# Side-chain swaps in a minibinder against a LuxR family regulator

A single leucine on one helix of the target met four side chains of the starting binder. The target was a LuxR family transcriptional regulator from Hymenobacteraceae, and the binder was a helical miniprotein of 65 residues. All structures and effects on binding were computed rather than measured.

Target sequence: MTETNTIRVIVTDDHKIIREGLRSLLERDSELAVVGEAANGTELLYLLENTTVDVVLLDVHMPVMDGFETLQQLTEHYPEVKVVVLTMLDNVATLHRLLEIGAMGYVLKDTGREELCSAIKLAASGTPFISSGMSIKMLQRVVHPAAEHGTVITEGKELSKRELEVLALISEGYTNAEIAEKLFTSKRTVETHRQNILEKTQAKNTANLIKYAIQHNLID

Starting binder: SHHFTEREMRSMAKLLAFMFLQYVFARRRGFSSEEAARIGEERMKRLARELGLEEAYRKFMEALQ

Modelled complex:
Amino acid sequence: MTETNTIRVIVTDDHKIIREGLRSLLERDSELAVVGEAANGTELLYLLENTTVDVVLLDVHMPVMDGFETLQQLTEHYPEVKVVVLTMLDNVATLHRLLEIGAMGYVLKDTGREELCSAIKLAASGTPFISSGMSIKMLQRVVHPAAEHGTVITEGKELSKRELEVLALISEGYTNAEIAEKLFTSKRTVETHRQNILEKTQAKNTANLIKYAIQHNLID
Amino acid sequence: SHHFTEREMRSMAKLLAFMFLQYVFARRRGFSSEEAARIGEERMKRLARELGLEEAYRKFMEALQ
Repeated sequence: MTETNTIRVIVTDDHKIIREGLRSLLERDSELAVVGEAANGTELLYLLENTTVDVVLLDVHMPVMDGFETLQQLTEHYPEVKVVVLTMLDNVATLHRLLEIGAMGYVLKDTGREELCSAIKLAASGTPFISSGMSIKMLQRVVHPAAEHGTVITEGKELSKRELEVLALISEGYTNAEIAEKLFTSKRTVETHRQNILEKTQAKNTANLIKYAIQHNLID
Repeated sequence: SHHFTEREMRSMAKLLAFMFLQYVFARRRGFSSEEAARIGEERMKRLARELGLEEAYRKFMEALQ
């Protein structure tokens, strides 16, 4: 007897209407089967004790147990289960962290049915995936980092595009090692950018640098 | 400030996503951040060459500076 090549999916989201929409959307594809639903990470982990699953669609904004903790638990206890993050969050730091923890795919909630189904199939095969919408936002951040924070005149010295990216991450509280990972560079390179930022802004320490950036609308 | 066509945007976005995935998965395999960054850039450059996207690659690398 030949088994059907059907990918077993659990959908997670704290909104029932969203879960019902995802089930309806996915079940139109004969290669996919929704085998369960969960409203939070605790329900998801309980469901996995008794359900064979290939792919979990994971919303990272859930009550009870957040998506980061949920993903870490999945990676530790269910390494064969592939996780596709389905989220409204479009920032690179969230993307980087979730993929680092163990996500196989990252898809924005405004994606179309065909792309979502493709992401699930790719994840099931062990192929990482970032949705095209997220990829464009990543590119926009790289090419125009200052556009999201406004333009500021900095005492006759301009911060480079890379230095503005470093400054934004400093303001979010990341260490040099974390910044290096987020920007795909070395810790030494981040240290050089940090020193250049301090020189150009004439700041004496990190706290003053963050205050400077807020006052000059370089960051939020 | 540089204008990119819609096709160029899609090509650069694909290369960026590929490089990023190569970086993250190298990190997950135990490479240092410096090694993972070199792996990501090298593999992106090779992919761009293999797909005939060398112009998109050059524009992307220019945008990183």

That leucine, Leu139, lay against binder Met9, Met12 and Leu16 from helix 1 and Phe60 from helix 3. Helix 1 continued across target Ile130 and Leu99 toward the loop containing Gly102 and Ala103, while the end of helix 3 rested on target Val142 and Val143. Each trial made one swap in the running best, initially this starting binder, and was judged against it.

## 1. Leucine 21 to phenylalanine

Swapping leucine 21 to phenylalanine gave a poorer predicted binder. The leucine, on helix 1, had rested against target loop residues Pro128 and Ile130. The variant could not be placed reliably, so it is only an inference that the rigid ring was too bulky there.

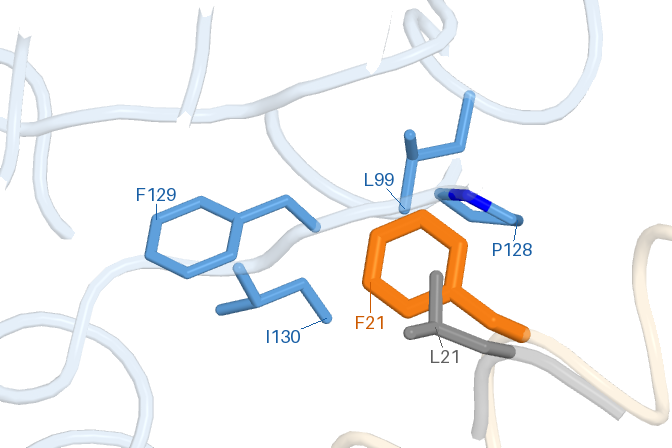
Leucine 21 (gray) to phenylalanine (orange), overlaid on the earlier pose, with target Leu99, Pro128, Phe129 and Ile130 in blue. Dashes in these pictures mark polar contacts in a single prediction; the description keeps to bonds found in a majority of the models.

## 2. Arginine 28 to asparagine

The calculation disfavored changing arginine 28 to asparagine. From helix 1, the arginine had hydrogen-bonded to the backbone of target Leu99 and Ala103 and lain against Gly102. Asparagine can also donate hydrogen bonds but was probably too short to reach, although its position remained uncertain.

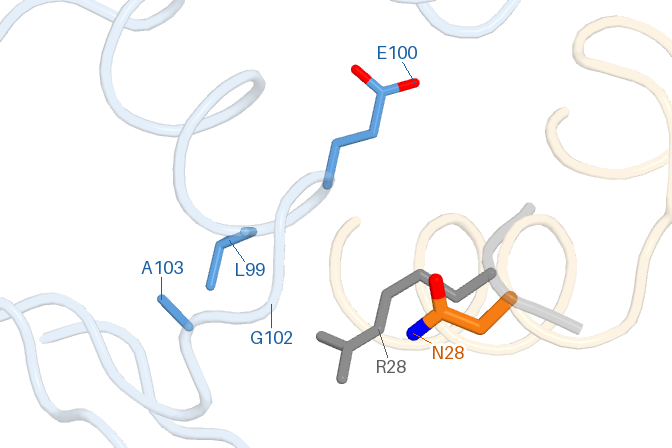
Arginine 28 to asparagine, overlaid on the earlier pose, with target Leu99, Glu100, Gly102 and Ala103.

## 3. Arginine 28 to proline

Changing arginine 28 to proline was predicted to be harmful. No dependable model of the complex emerged. Proline has no donor to replace the arginine's hydrogen bonds to the target backbone, and it tends to disrupt helices; either property could have contributed.

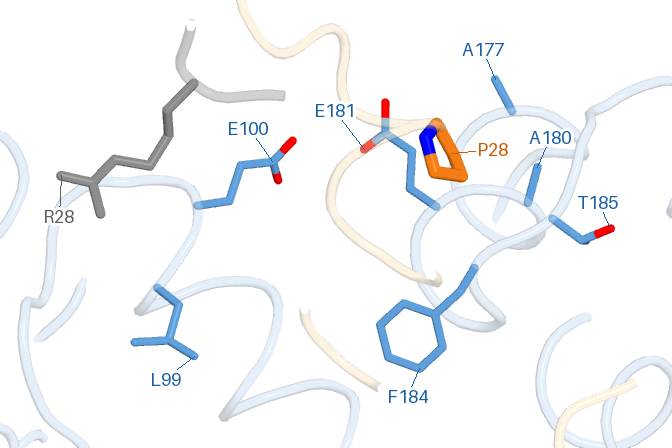
Arginine 28 to proline, overlaid on the earlier pose, with target residues including Leu99, Glu100, Glu181 and Phe184.

## 4. Leucine 64 to methionine

With leucine 64 changed to methionine, the design was predicted to bind more weakly. The leucine had contacted target Val142 from the end of helix 3. A more flexible chain may have settled less readily there, but the modelled arrangement was too uncertain to show this.

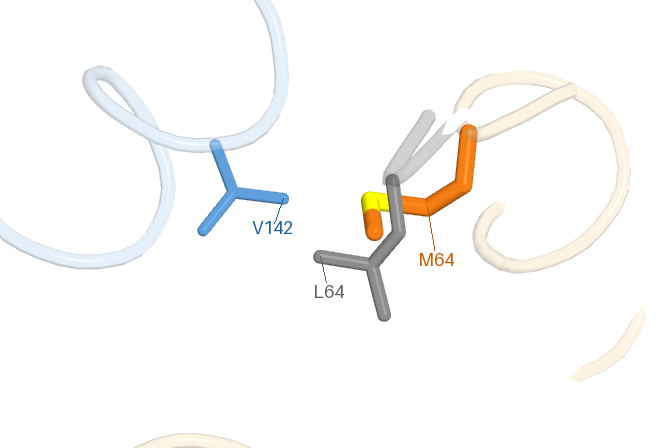
Leucine 64 to methionine, shown with target Val142.

## 5. Phenylalanine 25 to isoleucine

The swap of phenylalanine 25 to isoleucine was inferior by the score. The ring had extended from helix 1 to target Met104 and Pro128, bridging two loops. Isoleucine, whose contacts could not be assigned, is also hydrophobic but may have lacked the reach and flat face to cover both.

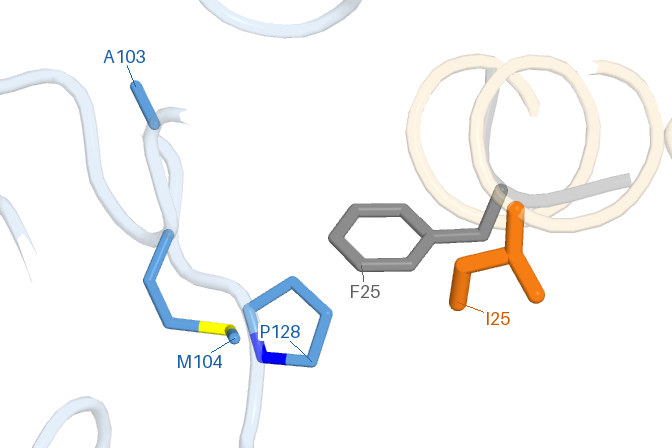
Phenylalanine 25 to isoleucine, overlaid on the earlier pose, with target Ala103, Met104 and Pro128.

## 6. Alanine 63 to tryptophan

Changing alanine 63 to tryptophan produced a poorer predicted binder. The alanine's methyl group, on helix 3, had sat against target Val143. The variant had no well-defined placement, and one possible reason is that the broad indole ring needed more room than was available.

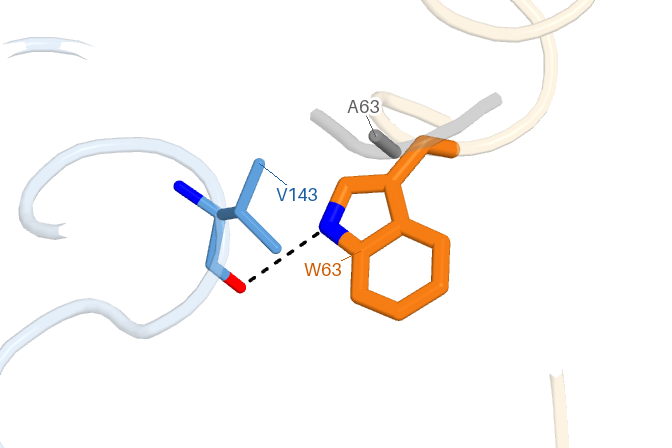
Alanine 63 to tryptophan, shown with target Val143.

## 7. Tyrosine 23 to asparagine

The swap of tyrosine 23 to asparagine was disfavored by the calculation. This helix 1 tyrosine had only grazed target His96 and Glu181, and the variant's pose was unresolved, so the contacts explained little. Asparagine's low helix propensity may have mattered.

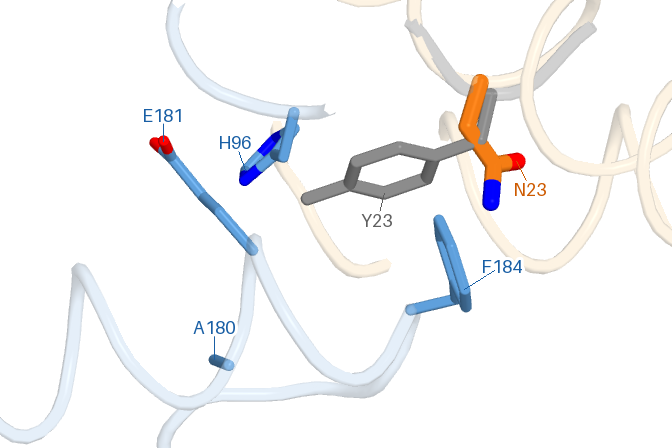
Tyrosine 23 to asparagine, overlaid on the earlier pose, with target His96, Ala180, Glu181 and Phe184.

## 8. Alanine 13 to valine

Swapping alanine 13 to valine was predicted to be harmful. The alanine had been tucked against target Ser135 and Ile136, where binder helix 1 met a target helix. No trustworthy pose was obtained, but valine's two additional methyl groups could plausibly have held the helices apart.

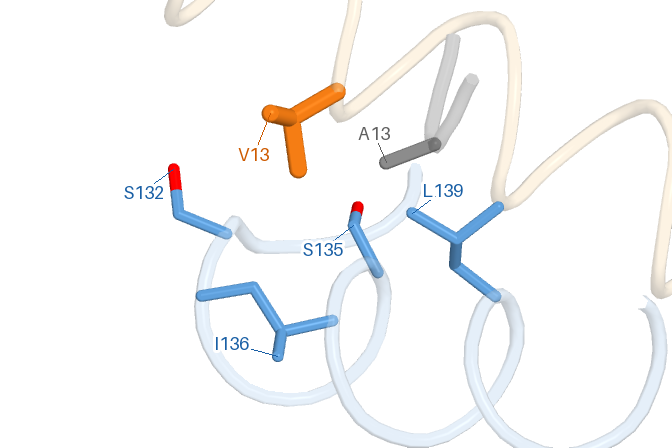
Alanine 13 to valine, shown with target Ser132, Ser135, Ile136 and Leu139.

## 9. Alanine 63 to isoleucine

With alanine 63 changed to isoleucine, the design was predicted to bind far more tightly and became the running best. Where alanine had rested on target Val143, isoleucine lightly brushed both Val142 and Val143. The binder shifted on the target, and its Phe4 lost contact with Val143.

These light contacts did not by themselves explain so large a gain. A branched aliphatic chain suits a pair of valines chemically, and it may have allowed a better overall seating that the much larger tryptophan could not.

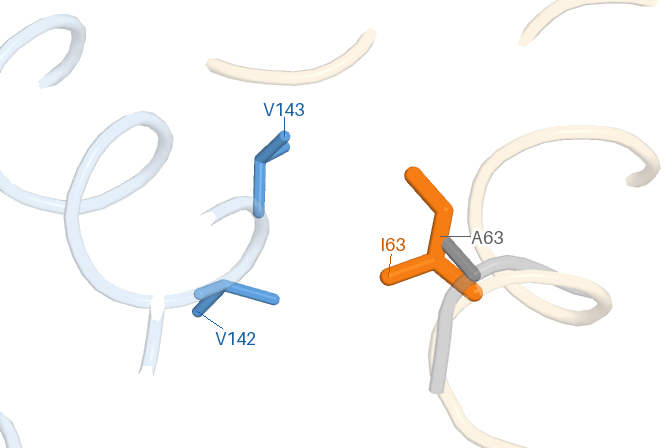
Alanine 63 to isoleucine, with the old binder overlaid on the new pose beside target Val142 and Val143.

## 10. Phenylalanine 25 to methionine

Changing phenylalanine 25 to methionine, in the design now carrying Ile63, gave a far poorer predicted binder. The ring had covered target Met104 and Pro128, whereas methionine could not be located with confidence. Together with trial 5, this suggested that the position depended on aromatic shape as well as hydrophobicity.

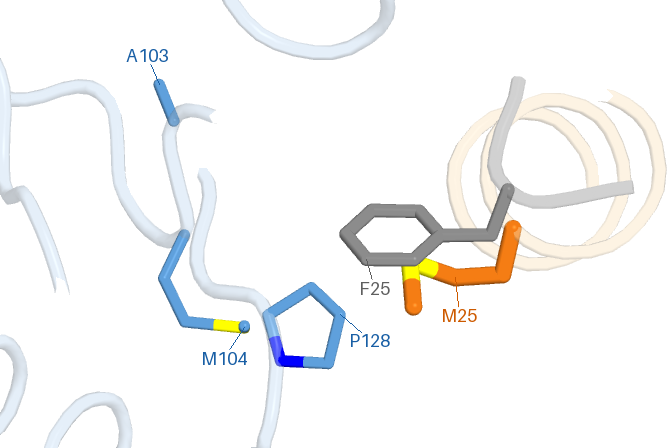
Phenylalanine 25 to methionine, shown with target Ala103, Met104 and Pro128.

## 11. Phenylalanine 60 to leucine

The swap of phenylalanine 60 to leucine was favored by the calculation and joined Ile63 in the running best. The helix 3 ring had pressed against target Leu139; leucine only just reached it, and the pose shifted. Less direct contact was no obvious explanation, though a smaller side chain may have let neighboring binder residues settle around Leu139.

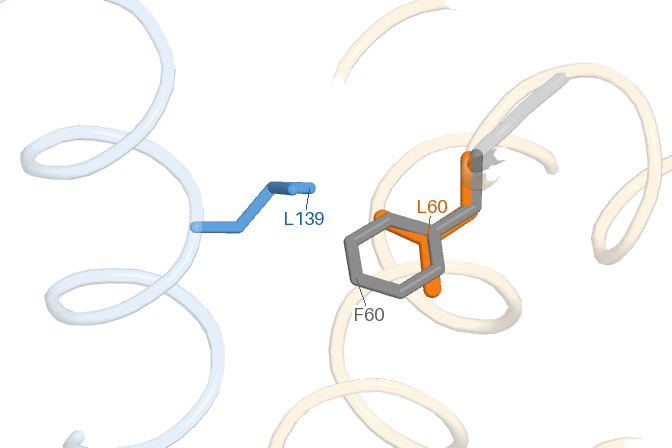
Phenylalanine 60 to leucine, with the old binder overlaid on the new pose beside target Leu139.

## 12. Valine 24 to histidine

With valine 24 changed to histidine, the design was predicted to bind far more weakly. The valine, on helix 1, had fitted against target Leu99 and Glu100. The new contacts were indeterminate, but a larger, polar ring was probably ill suited to close packing against the leucine.

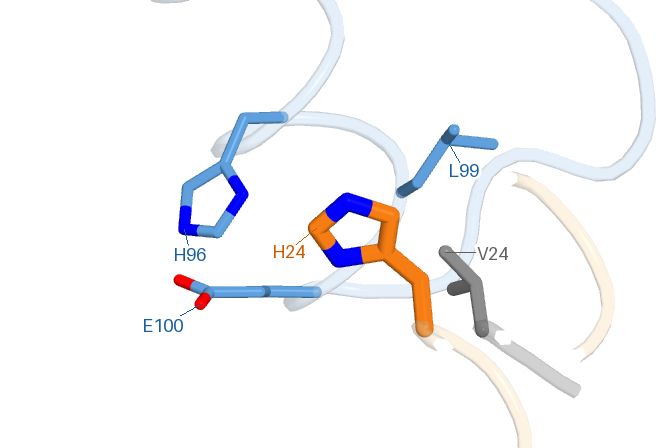
Valine 24 to histidine, shown with target His96, Leu99 and Glu100.

## 13. Methionine 9 to tyrosine

Swapping methionine 9 to tyrosine was predicted to be harmless but no real help, so the running best kept methionine. From helix 1, methionine had contacted target Leu139, while tyrosine reached Ile136 and Gln140 as well in a shifted pose. A wider footprint thus did not translate into tighter predicted binding.

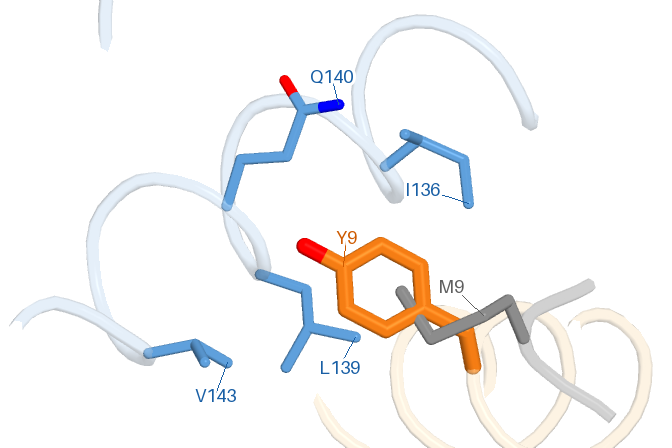
Methionine 9 to tyrosine, shown with target Ile136, Leu139, Gln140 and Val143.

## 14. Alanine 13 to asparagine

The calculation strongly disfavored changing alanine 13 to asparagine. In the running best, the alanine nestled among target Ser135, Ile136 and Leu139; the variant yielded no reliable pose. Since nonpolar valine and polar asparagine both lost ground, limited space was the simplest shared explanation.

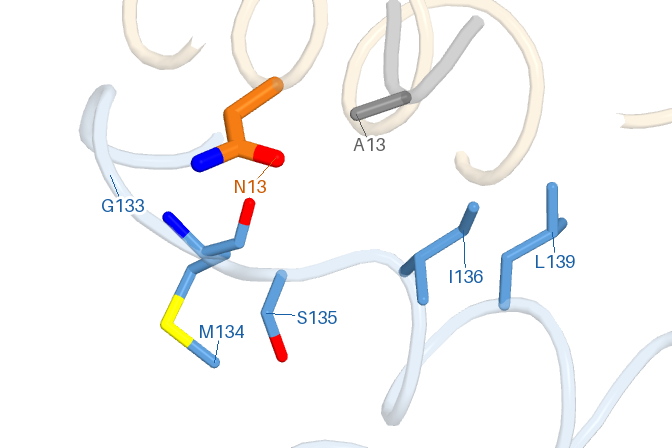
Alanine 13 to asparagine, shown with target Gly133, Met134, Ser135, Ile136 and Leu139.

## 15. Leucine 21 to isoleucine

The swap of leucine 21 to isoleucine was far inferior by the score. Leucine had by now engaged target Leu99, Pro128, Phe129 and Ile130, of which isoleucine retained only Pro128 and Ile130. The pose shifted, and binder Arg28 lost both its contact with target Gly102 and its hydrogen bond to the Ala103 backbone.

Moving the branch point nearer the main chain apparently disturbed the fit two helical turns away. With phenylalanine also disfavored, the site seemed to select for leucine's particular shape.

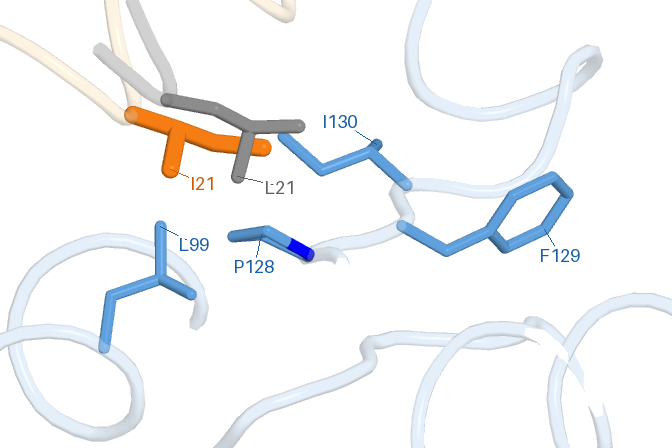
Leucine 21 to isoleucine, shown with target Leu99, Pro128, Phe129 and Ile130.

## 16. Arginine 28 to glutamine

Changing arginine 28 to glutamine was predicted to be very harmful. The arginine had lain along target Glu100 and Gly102 while bonding to the backbone of Leu99 and Ala103. Glutamine, like asparagine and proline, left the placement uncertain. All three lack arginine's length and its charged guanidinium group, which probably served to span the two backbone carbonyls.

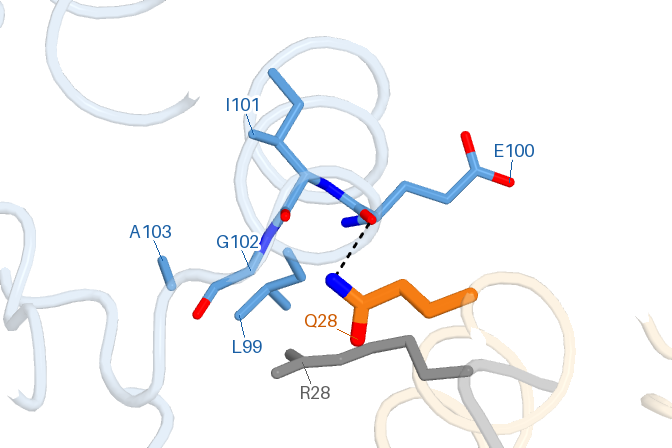
Arginine 28 to glutamine, shown with target Leu99, Glu100, Ile101, Gly102 and Ala103.

## 17. Methionine 9 to isoleucine

The swap of methionine 9 to isoleucine was about equivalent by the score and was not carried forward. Isoleucine only skimmed target Leu139, which methionine had contacted more fully, but the pose shifted and binder Leu64 gained contact with target Val142. The changes may have offset each other, or, as tyrosine also suggested, position 9 may simply have been tolerant.

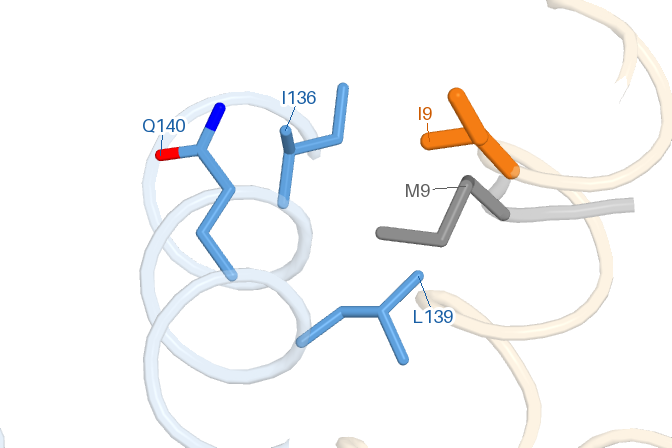
Methionine 9 to isoleucine, shown with target Ile136, Leu139 and Gln140.

## The final design and the target's preferences

The best design overall carried two swaps, alanine 63 to isoleucine and phenylalanine 60 to leucine. It was predicted to bind far more tightly than the starting binder, and its interface was modelled with confidence.

Final binder: SHHFTEREMRSMAKLLAFMFLQYVFARRRGFSSEEAARIGEERMKRLARELGLEEAYRKLMEILQ

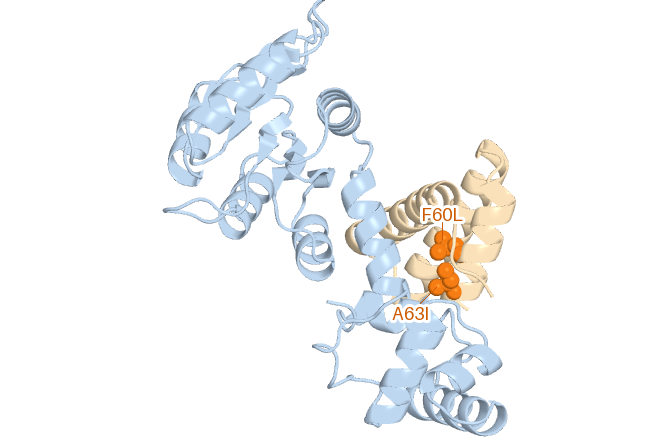
The final complex, with the target pale blue, the binder pale orange, and binder Leu60 and Ile63 as orange spheres.

The predictions favored a largely hydrophobic face on helix 1 as the core of the interface. Binder Met9, Met12, Ala13 and Leu16 gathered around target Leu139, binder Ala17 met Ile130 and Ser135, and binder Phe20 covered Leu95, His96, Leu99 and Met138. Positions 12, 16, 17 and 20 were never varied, so their roles rested on modelled contacts alone.

Among the tested positions on that helix, the calculation preferred a small alanine at 13, leucine at 21 against the target's Pro128 loop, tyrosine at 23, a compact valine at 24 and an aromatic ring at 25. At 28 it preferred arginine, which bonded to the target backbone. Position 9 accepted methionine, tyrosine or isoleucine about equally.

On helix 3, the predictions favored medium-sized, branched aliphatic side chains: leucine at 60 and 64, and isoleucine at 63, which in the final model sat against target Val142 and Val143. They argued against added bulk at 13, an altered shape at 21, asparagine at 23, histidine at 24, loss of the ring at 25, shorter residues at 28, tryptophan at 63 and methionine at 64.